# Reshaping a nanobody against flagellar FliJ

The target was the flagellar protein FliJ from Dyadobacter: MSNIHLYRQEYIRLLWVHTQQVSSLSAKVTEQRRALKLQQKRRIQSSGMLLGLVKKAFLKFTYISKLRELNQAFELDQAKLISMQQEELRKLKSSWESKYALIGGPLFQAS

The starting binder was a 113-residue nanobody: DVQLVESGGGLVQPGGSLRLSCAASESIPSNTLMAWYRQGPGEQRELVAVILEDGLTEYADSVKGRFTISRDNAKNMVYLLMSNLRPEDTAVYYCNRDPWGPWGQGTQVTVSS

In silico complex, binder last:
Amino acid sequence: MSNIHLYRQEYIRLLWVHTQQVSSLSAKVTEQRRALKLQQKRRIQSSGMLLGLVKKAFLKFTYISKLRELNQAFELDQAKLISMQQEELRKLKSSWESKYALIGGPLFQAS
Amino acid sequence: DVQLVESGGGLVQPGGSLRLSCAASESIPSNTLMAWYRQGPGEQRELVAVILEDGLTEYADSVKGRFTISRDNAKNMVYLLMSNLRPEDTAVYYCNRDPWGPWGQGTQVTVSS
């Protein structure tokens, strides 16, 4: 079996793991946004029909602030994940290049 | 950018088969991984199968041996042949090349007696 085929099998398995990690992070933030919106709905409902303009503005401001904080945390988590995934891909390529240098064969021969 | 449209879903009995299609609006870039995902009721979207441009594939353990992903690069198509369907395969199925999105509307597959 050629070295390029073995490498490509490990590559697609790593991409599988990376794809699942992205899907999980995306689902987490979607649920967090949904939960925050639901909490805001309940805070407005519990305030009743006599909700004044100042209190409406306060509830809206605090919701927007919480949403901004959540989105900033997500952006940081996304950046960390992308950086980690790029490093894992680099390590995979480097590992195979090192392995085949030790055996005396090039890793990426044109087929 | 490239738009992906899923089709081929429907209602099928357990043990039945369906072939899902994913049509791309323009050529899919070379060395691009294409994937099928599914999302069941109340569940997170999960990866089902992936395929590289050269035809190399990988599958979720739950569908291995029953589902086959394939692609026709000349027609800008990706397919998912689903055989021996079970009620737990009921989901909206999505094709995508970028797991960060955007996502299409998907195609509903319902496996029920």
């Amino acid at each position: 079996m050629s070295n390029i085929h073995l490498y490509r099998q490990e590559y697609i398995r790593l991409l599988w793991v990376h794809t699942q990690q992205v899907s999980s992070l995306s689902a987490k933030v979607t649920e967090q946004r949904r939960a925050l919106k639901l909490q805001q709905k309940r805070r407005i409902q519990s305030s009743g029909m006599l909700l004044g303009l100042v209190k409406k503005a306060f509830l809206k401001f605090t919701y927007i602030s919480k949403l901004r904080e959540l989105n900033q945390a997500f952006e940081l988590d996304q950046a960390k994940l992308i950086s980690m995934q790029q490093e894992e891909l680099r390590k995979l390529k480097s590992s195979w290049e090192s392995k085949y240098a030790l055996i005396g064969g090039p890793l990426f021969q044109a087929s | 950018d490239v738009q992906l449209v899923e089709s081929g879903g429907g209602l099928v009995q357990p043990g039945g088969s369906l072939r899902l299609s994913c049509a791309a609006s323009e050529s899919i870039p070379s060395n691009t991984l294409m994937a099928w995902y599914r999302q069941g009721p109340g569940e997170q979207r999960e990866l089902v199968a992936v395929i590289l441009e050269d035809g190399l594939t990988e599958y979720a353990d739950s569908v291995k041996g029953r589902f086959t992903i394939s692609r026709d690069n000349a027609k800008n198509m990706v397919y998912l042949l689903m055989s021996n369907l079970r009620p737990e395969d009921t989901a909206v199925y999505y094709c995508n090349r970028d797991p960060w999105g955007p996502w299409g509307q998907g195609t509903q597959v319902t496996v029920s007696s």

The site was a helical surface of FliJ. In the starting model, the nanobody's CDR2 lay against target Arg8 and Ile12, its CDR1 and framework covered Leu15, Trp16 and Thr19, and its CDR3 reached Val22 and the area around Ile82. Nanobody residues are numbered sequentially, without an antibody numbering scheme.

Every structure and outcome here was computed, not measured. Each mutant was built from, and compared with, the best design at that point, called the parent sequence.

## 1. L33A

Binder Leu33, in CDR1, rested against target Leu15. Shortening it to alanine left predicted affinity essentially unchanged, and the parent sequence stayed. Ala33 only grazed the target leucine, suggesting that this hydrophobic contact contributed little.

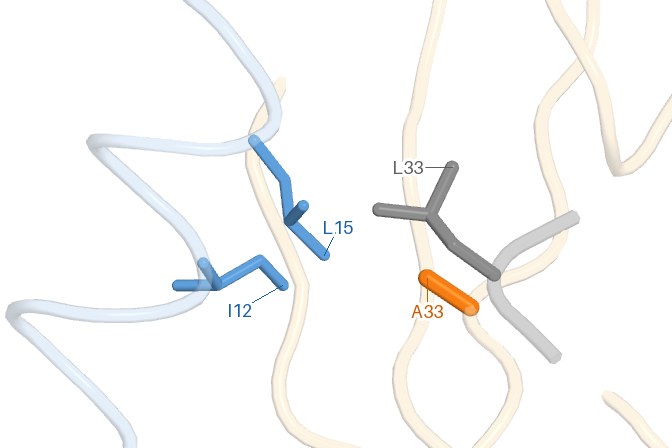
L33A beside target Ile12 and Leu15, with the old side chain gray, the new one orange and target residues blue. Dashes in these pictures mark polar contacts in a single prediction; the text counts only contacts that most of the models share.

## 2. Y59I

Tyr59, in the binder's CDR2, made only glancing contact with target Trp16. Isoleucine brought no predicted gain or loss and was not kept. It brushed the same tryptophan, so the aromatic ring appeared dispensable.

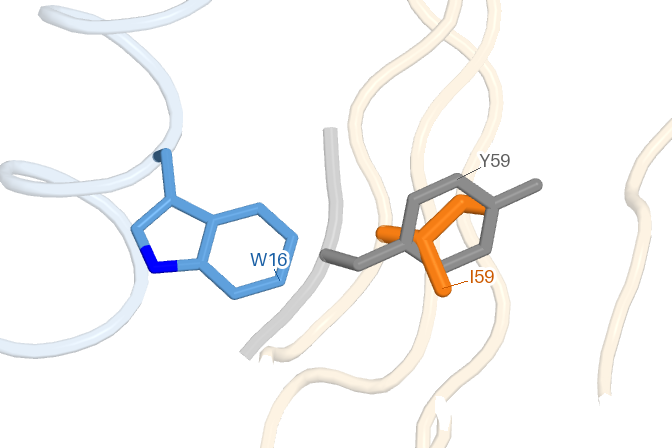
Y59I next to target Trp16.

## 3. N31D + L52V + L56F

Binder Asn31, in CDR1, had no steady partner, while CDR2 residues Leu52 and Leu56 both lay against target Arg8 and Ile12. Predicted affinity held level, and the parent sequence remained.

Phe56 spread across target His5, Arg8, Gln9 and Ile12, whereas Val52 only skimmed Ile12 and Asp31 grazed Gln109. The salt bridge to target Arg8 passed from binder Asp54 to Glu53. Added and lost packing may have cancelled out.

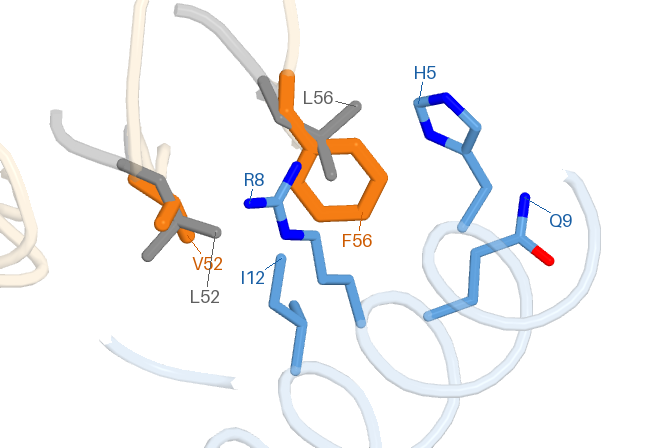
L56F and L52V near target His5, Arg8, Gln9 and Ile12, with the old binder overlaid on the new pose.

## 4. L56W

Here binder Leu56, the neighbor of target Arg8 and Ile12, became tryptophan. The prediction hardly moved, so the replacement was dropped. Trp56 met target His5 and Arg8 but left Ile12, and binder Leu47 lost target Thr19. The larger ring apparently just exchanged contacts.

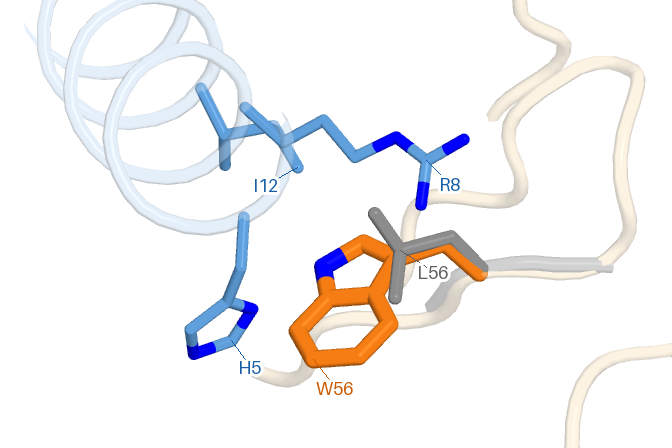
L56W near target His5, Arg8 and Ile12, with the old binder overlaid on the new pose.

## 5. N31I + L33N + Y59S

Of these binder residues, Asn31 had no lasting contact, Leu33 leaned on target Leu15, and Tyr59 brushed target Trp16. The mutant was expected to bind about as well as the parent sequence, which stayed.

Binder Asn33 formed a hydrogen bond to target Tyr11, perhaps compensating for its lost packing. Ile31 found no partner, and Ser59 still grazed target Trp16.

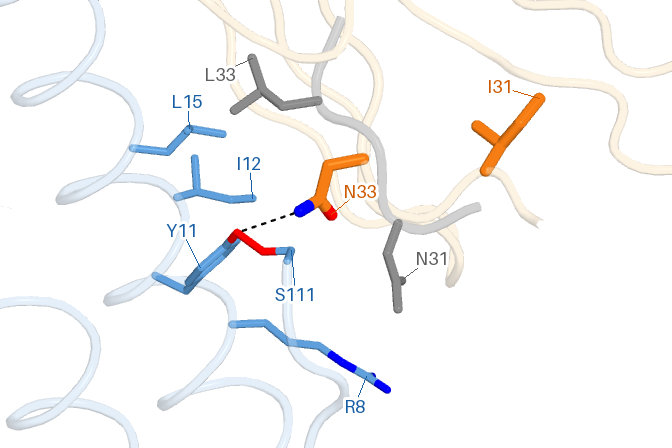
L33N and N31I with target Arg8, Tyr11, Ile12, Leu15 and Ser111.

## 6. L52D + Y59L + P99S

Binder Leu52 contacted target Arg8 and Ile12, Tyr59 skimmed Trp16, and Pro99 in CDR3 sat against Thr19 and Val22. Predicted affinity was about the same, and nothing was carried forward.

Asp52 only brushed target Tyr11 and Ile12, and Leu59 stayed marginal. Ser99 retained target Val22 and made a backbone hydrogen bond to Ser26. That bond may have offset losses that included binder Asp54's salt bridge.

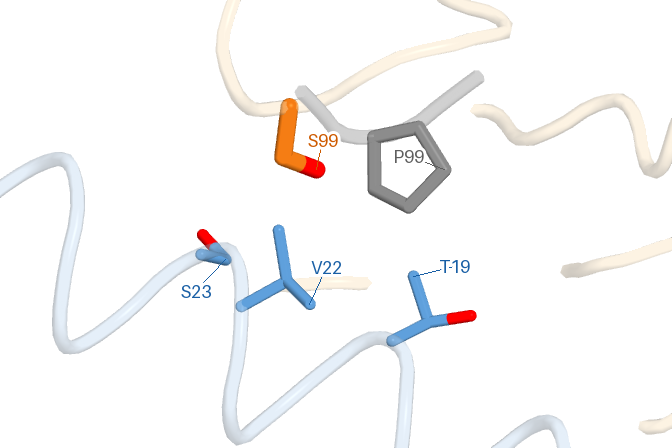
P99S beside target Thr19, Val22 and Ser23.

## 7. L52F + L56E

Both binder leucines over target Arg8 and Ile12 were replaced. The predicted result was neutral, leaving the parent sequence in place. Phe52 preserved both contacts, and negatively charged Glu56 paired with the arginine. However, binder Leu47 and Ala60 lost target Thr19 and Trp16, respectively, possibly negating any benefit.

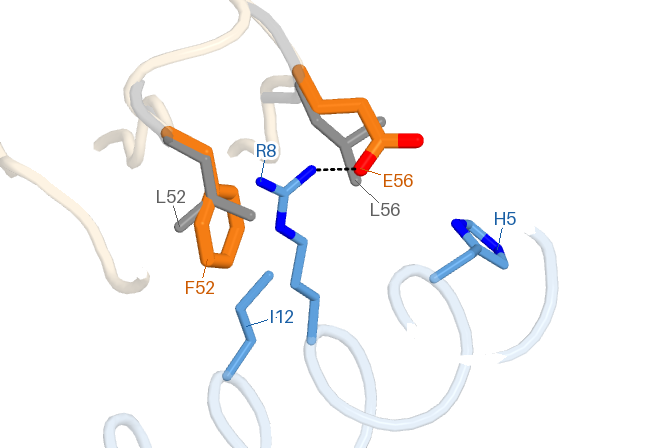
L52F and L56E near target His5, Arg8 and Ile12, with the old binder overlaid on the new pose.

## 8. V50Y + L56D + W100I

In the binder's CDR2, Val50 touched target Ile12, and Leu56 touched Arg8 and Ile12. CDR3's Trp100 lay among target Val22, Leu25, Gln78, Leu81 and Ile82. The combination was a predicted loss and was discarded.

No reliable binding pose emerged. Crowding at position 50, added charge at 56 or removal of the broad ring at 100 could each have contributed.

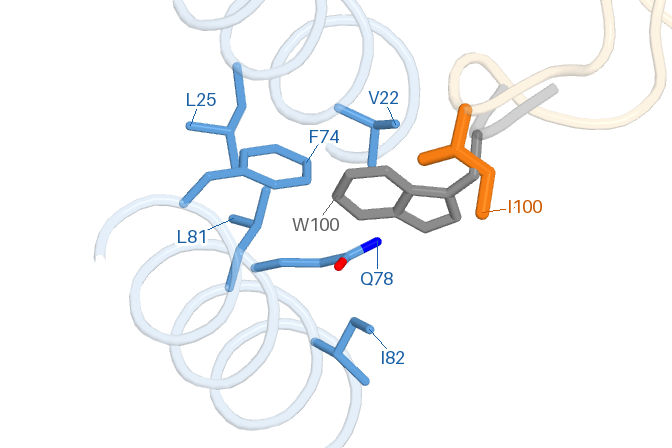
W100I overlaid on the parent's pose, among target Val22, Leu25, Phe74, Gln78, Leu81 and Ile82.

## 9. V50W + D54Q + Y59Q

Binder Val50 rested on target Ile12, Asp54 formed a salt bridge with Arg8, and Tyr59 grazed Trp16. Predicted affinity fell, so the parent sequence stood.

This mutant could not be placed with confidence. Earlier mutants had tolerated losing the Asp54 bridge or replacing Tyr59, making bulky Trp50 the likeliest, though unproven, cause.

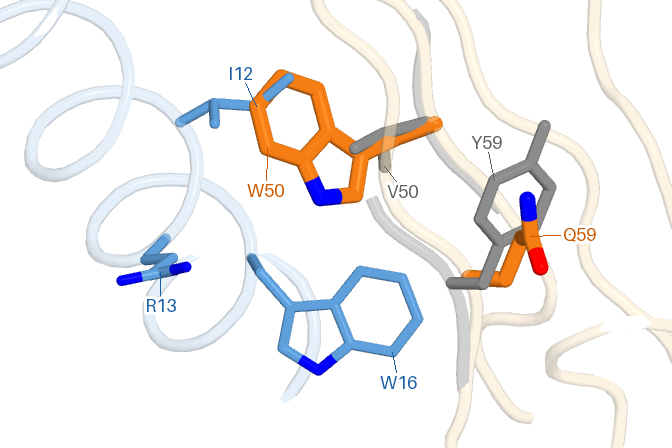
V50W and Y59Q overlaid on the parent's pose, near target Ile12, Arg13 and Trp16.

## 10. L56I

Binder Leu56, against target Arg8 and Ile12, was exchanged for its isomer. There was no appreciable predicted change, and it was not adopted. Ile56 contacted target His5 and Arg8, while both it and binder Val50 left Ile12, apparently an even trade.

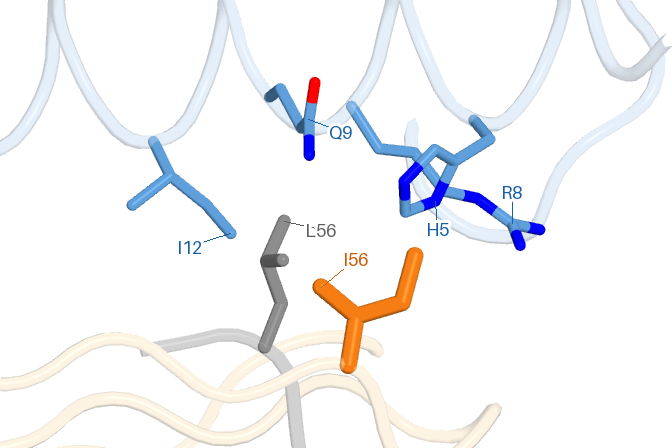
L56I with target His5, Arg8, Gln9 and Ile12.

## 11. V50L + L52Y

Binder Val50 and Leu52 shared target Ile12, and Leu52 also reached Arg8. Enlarging both left predicted affinity similar, and the parent sequence was retained.

Leu50 moved onto target Trp16, and Tyr52 onto Tyr11, Leu15 and Leu107, while binder Trp100 lost target Leu81. Position 50 seemed able to accommodate a modestly larger aliphatic side chain.

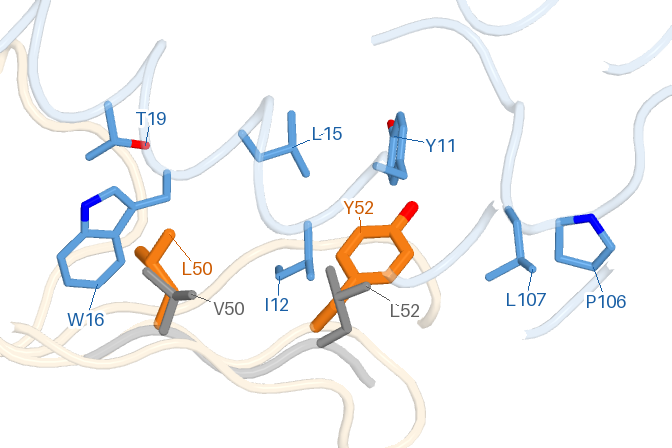
L52Y and V50L with target Tyr11, Ile12, Leu15, Trp16 and Leu107.

## 12. L52I

Binder Leu52, which lay on target Arg8 and Ile12, became isoleucine. This replacement was expected to enhance affinity, and the mutant became the parent sequence.

Ile52 sat against target Tyr11 and Ile12, and binder Glu53 took over the Arg8 salt bridge from Asp54. Farther away, binder Trp100 gained target Ser26 and Phe74 but lost Leu81, and binder Gln44 left target Ala27. Branching closer to the backbone may have seated the whole nanobody better. The bridge swap alone was probably insufficient, since mutant 3 had it too.

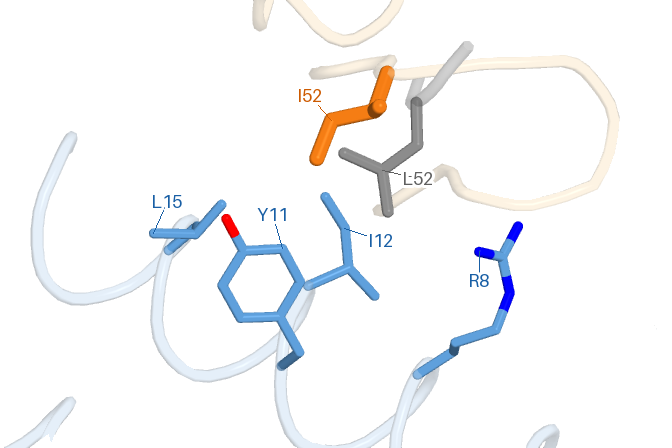
L52I among target Arg8, Tyr11, Ile12 and Leu15.

## 13. L56W

Tryptophan returned at binder position 56, now alongside Ile52, replacing the leucine on target Arg8 and Ile12. Predicted affinity fell, and the mutant was set aside.

Trp56 held only the arginine, and binder Trp100 traded target Ser26 for Leu81. Unlike in mutant 4, the ring did not pick up target His5, which may explain why the same replacement now carried a cost.

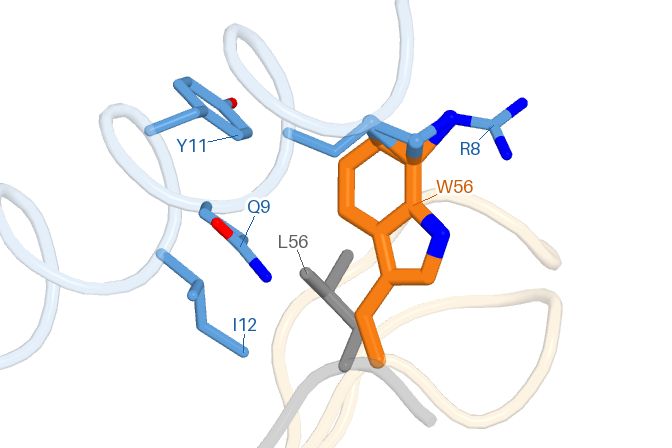
L56W with target Arg8, Gln9, Tyr11 and Ile12.

## 14. E53N

Glu53, in the binder's CDR2, supplied the salt bridge to target Arg8. Neutral asparagine was expected to reduce affinity and was not retained.

Asn53 merely grazed target Gln109, and the pose shifted. Binder Gln44 and Arg45 reached target Ser23, but binder Glu58 lost Trp16 and Trp100 lost Ser26 and Phe74. The charge pair had probably helped orient the nanobody.

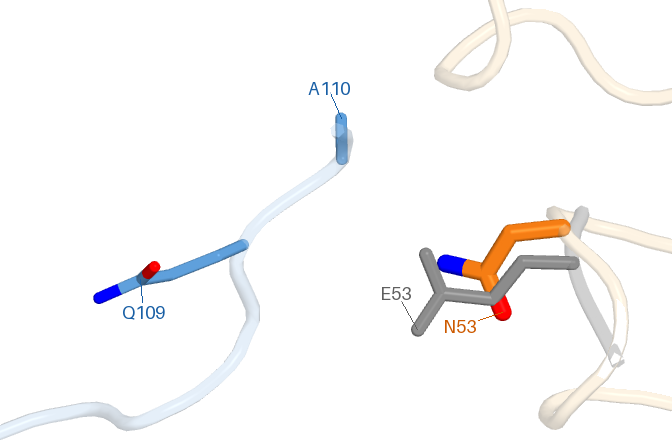
E53N near target Gln109 and Ala110, with the old binder overlaid on the new pose.

## 15. L56Q

Polar glutamine replaced binder Leu56 over target Arg8 and Ile12. The result was a predicted loss, so leucine stayed.

Gln56 kept target Arg8 and hydrogen-bonded to His5, but gave up Ile12. The nanobody moved, taking its Ile52 off target Tyr11 and its Trp100 off Ser26 and Phe74. In this background, hydrophobic cover for target Ile12 seemed worth more than a hydrogen bond.

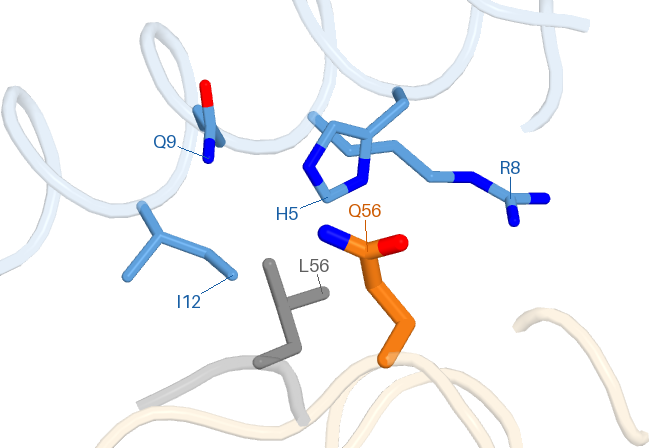
L56Q with target His5, Arg8, Gln9 and Ile12.

## 16. L33M + E53A + P99N

Binder Leu33 touched target Leu15, Glu53 paired with Arg8, and Pro99 rested on Val22. Predicted affinity fell sharply, and the parent sequence was kept.

There was no trustworthy pose to inspect. Removing Glu53's charge probably contributed, given mutant 14, but the other replacements may have deepened the loss.

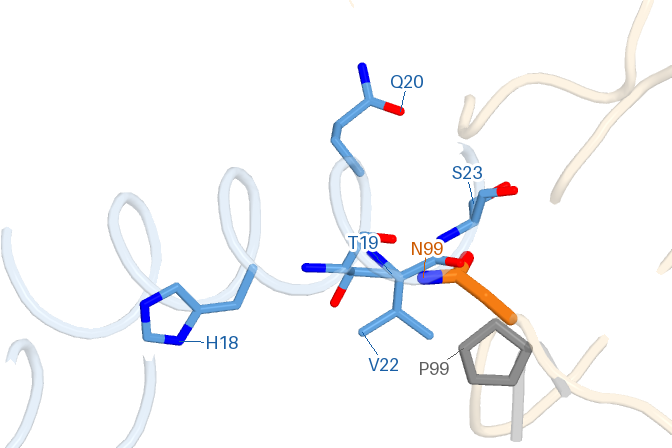
P99N overlaid on the parent's pose, near target Thr19, Val22 and Ser23.

## 17. V50Y

Binder Val50, now nestled against target Ile12 and Trp16, became tyrosine. This was a large predicted loss, and valine remained.

The prediction yielded no dependable pose. An aromatic ring was probably too large for this spot, which would also fit mutants 8 and 9 and the tolerance of leucine in mutant 11.

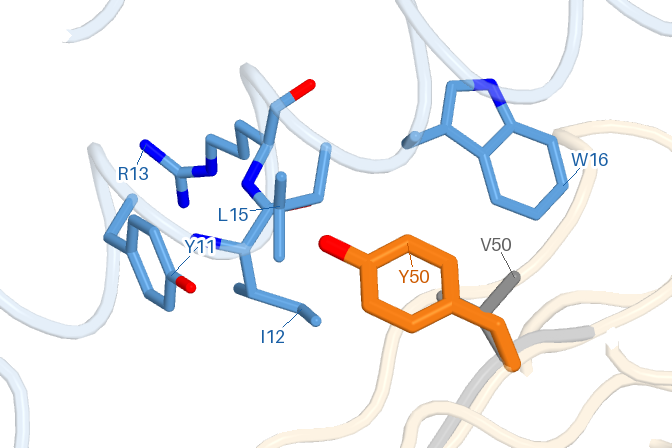
V50Y overlaid on the parent's pose, near target Ile12, Leu15 and Trp16.

## 18. Y59S + G101E

Binder Tyr59 only brushed target Trp16, and Gly101 in CDR3 had no steady partner. Predicted affinity rose, and both replacements entered the parent sequence.

Ser59 remained marginal, and Glu101 made no lasting contact. Binder Glu58 gained target Ile12, while Ile52 exchanged Tyr11 and Ile12 for Leu15, and Trp100 lost Gln78. These contacts did not explain the gain, and neither replacement could be credited alone.

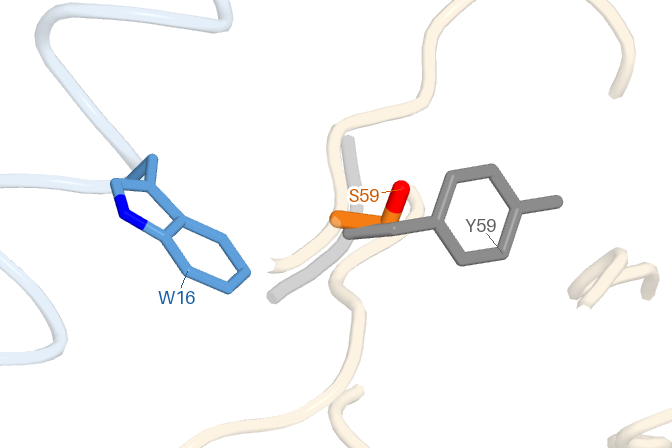
Y59S next to target Trp16.

## 19. I52V + D98G + P99G

Binder Ile52 lay on target Leu15, and Asp98 in CDR3 had no steady contact. Pro99 sat against target Val22 and Ser23, with a backbone hydrogen bond to Ser26. The mutant was a predicted gain, and all three replacements were kept.

Val52 only skimmed target Ile12 and Leu15, and the glycines lightly touched the helix around Val22. Binder Leu33 and Tyr37 gained target Thr19, with Tyr37 hydrogen-bonding to its backbone, although Trp100 lost Leu25, Ser26 and Phe74. Smaller side chains and a more flexible loop may together have let the helix settle against the framework.

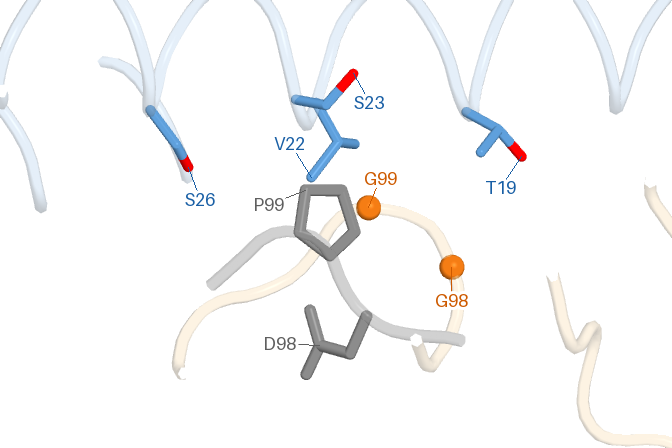
P99G and D98G along target Thr19, Val22, Ser23 and Ser26.

## What FliJ wants from a binder

Mutant 19 was the best design overall, with a confidently modelled interface and a large predicted gain over the start. It carried L52V + Y59S + D98G + P99G + G101E: DVQLVESGGGLVQPGGSLRLSCAASESIPSNTLMAWYRQGPGEQRELVAVIVEDGLTESADSVKGRFTISRDNAKNMVYLLMSNLRPEDTAVYYCNRGGWEPWGQGTQVTVSS

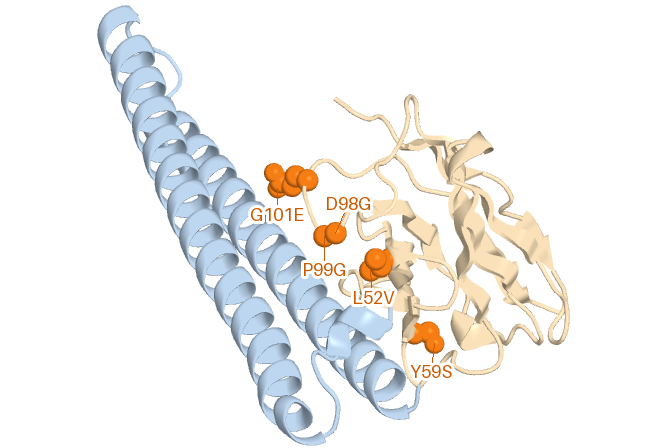
The final complex, with FliJ pale blue, the nanobody pale orange and side chains that differ from the start as orange spheres.

The predictions favored a hydrophobic center against target Ile12, Leu15, Trp16 and Thr19, supplied by binder Leu33, Leu47, Val50, Leu56 and Ala60. Binder Tyr37 added hydrogen bonds to target Thr19 and Ser23, and Trp100 covered Val22, Gln78 and Ile82. Neither aromatic residue was replaced alone, so their importance was inferred from contacts.

Around this center, the final model placed acids against FliJ's arginines: binder Glu53 with Arg8, Glu58 with Arg13, and Glu101 with Arg33. Only Glu53 was supported by a single replacement. The predictions also favored a compact, branched residue at binder position 52 and, as part of a combination, glycines at 98 and 99. Positions 31, 33 and 59 appeared permissive.

The computed results argued most strongly against an aromatic ring at binder position 50. Once Ile52 was in place, they also disfavored removing the charge at 53 or exchanging Leu56 for tryptophan or glutamine.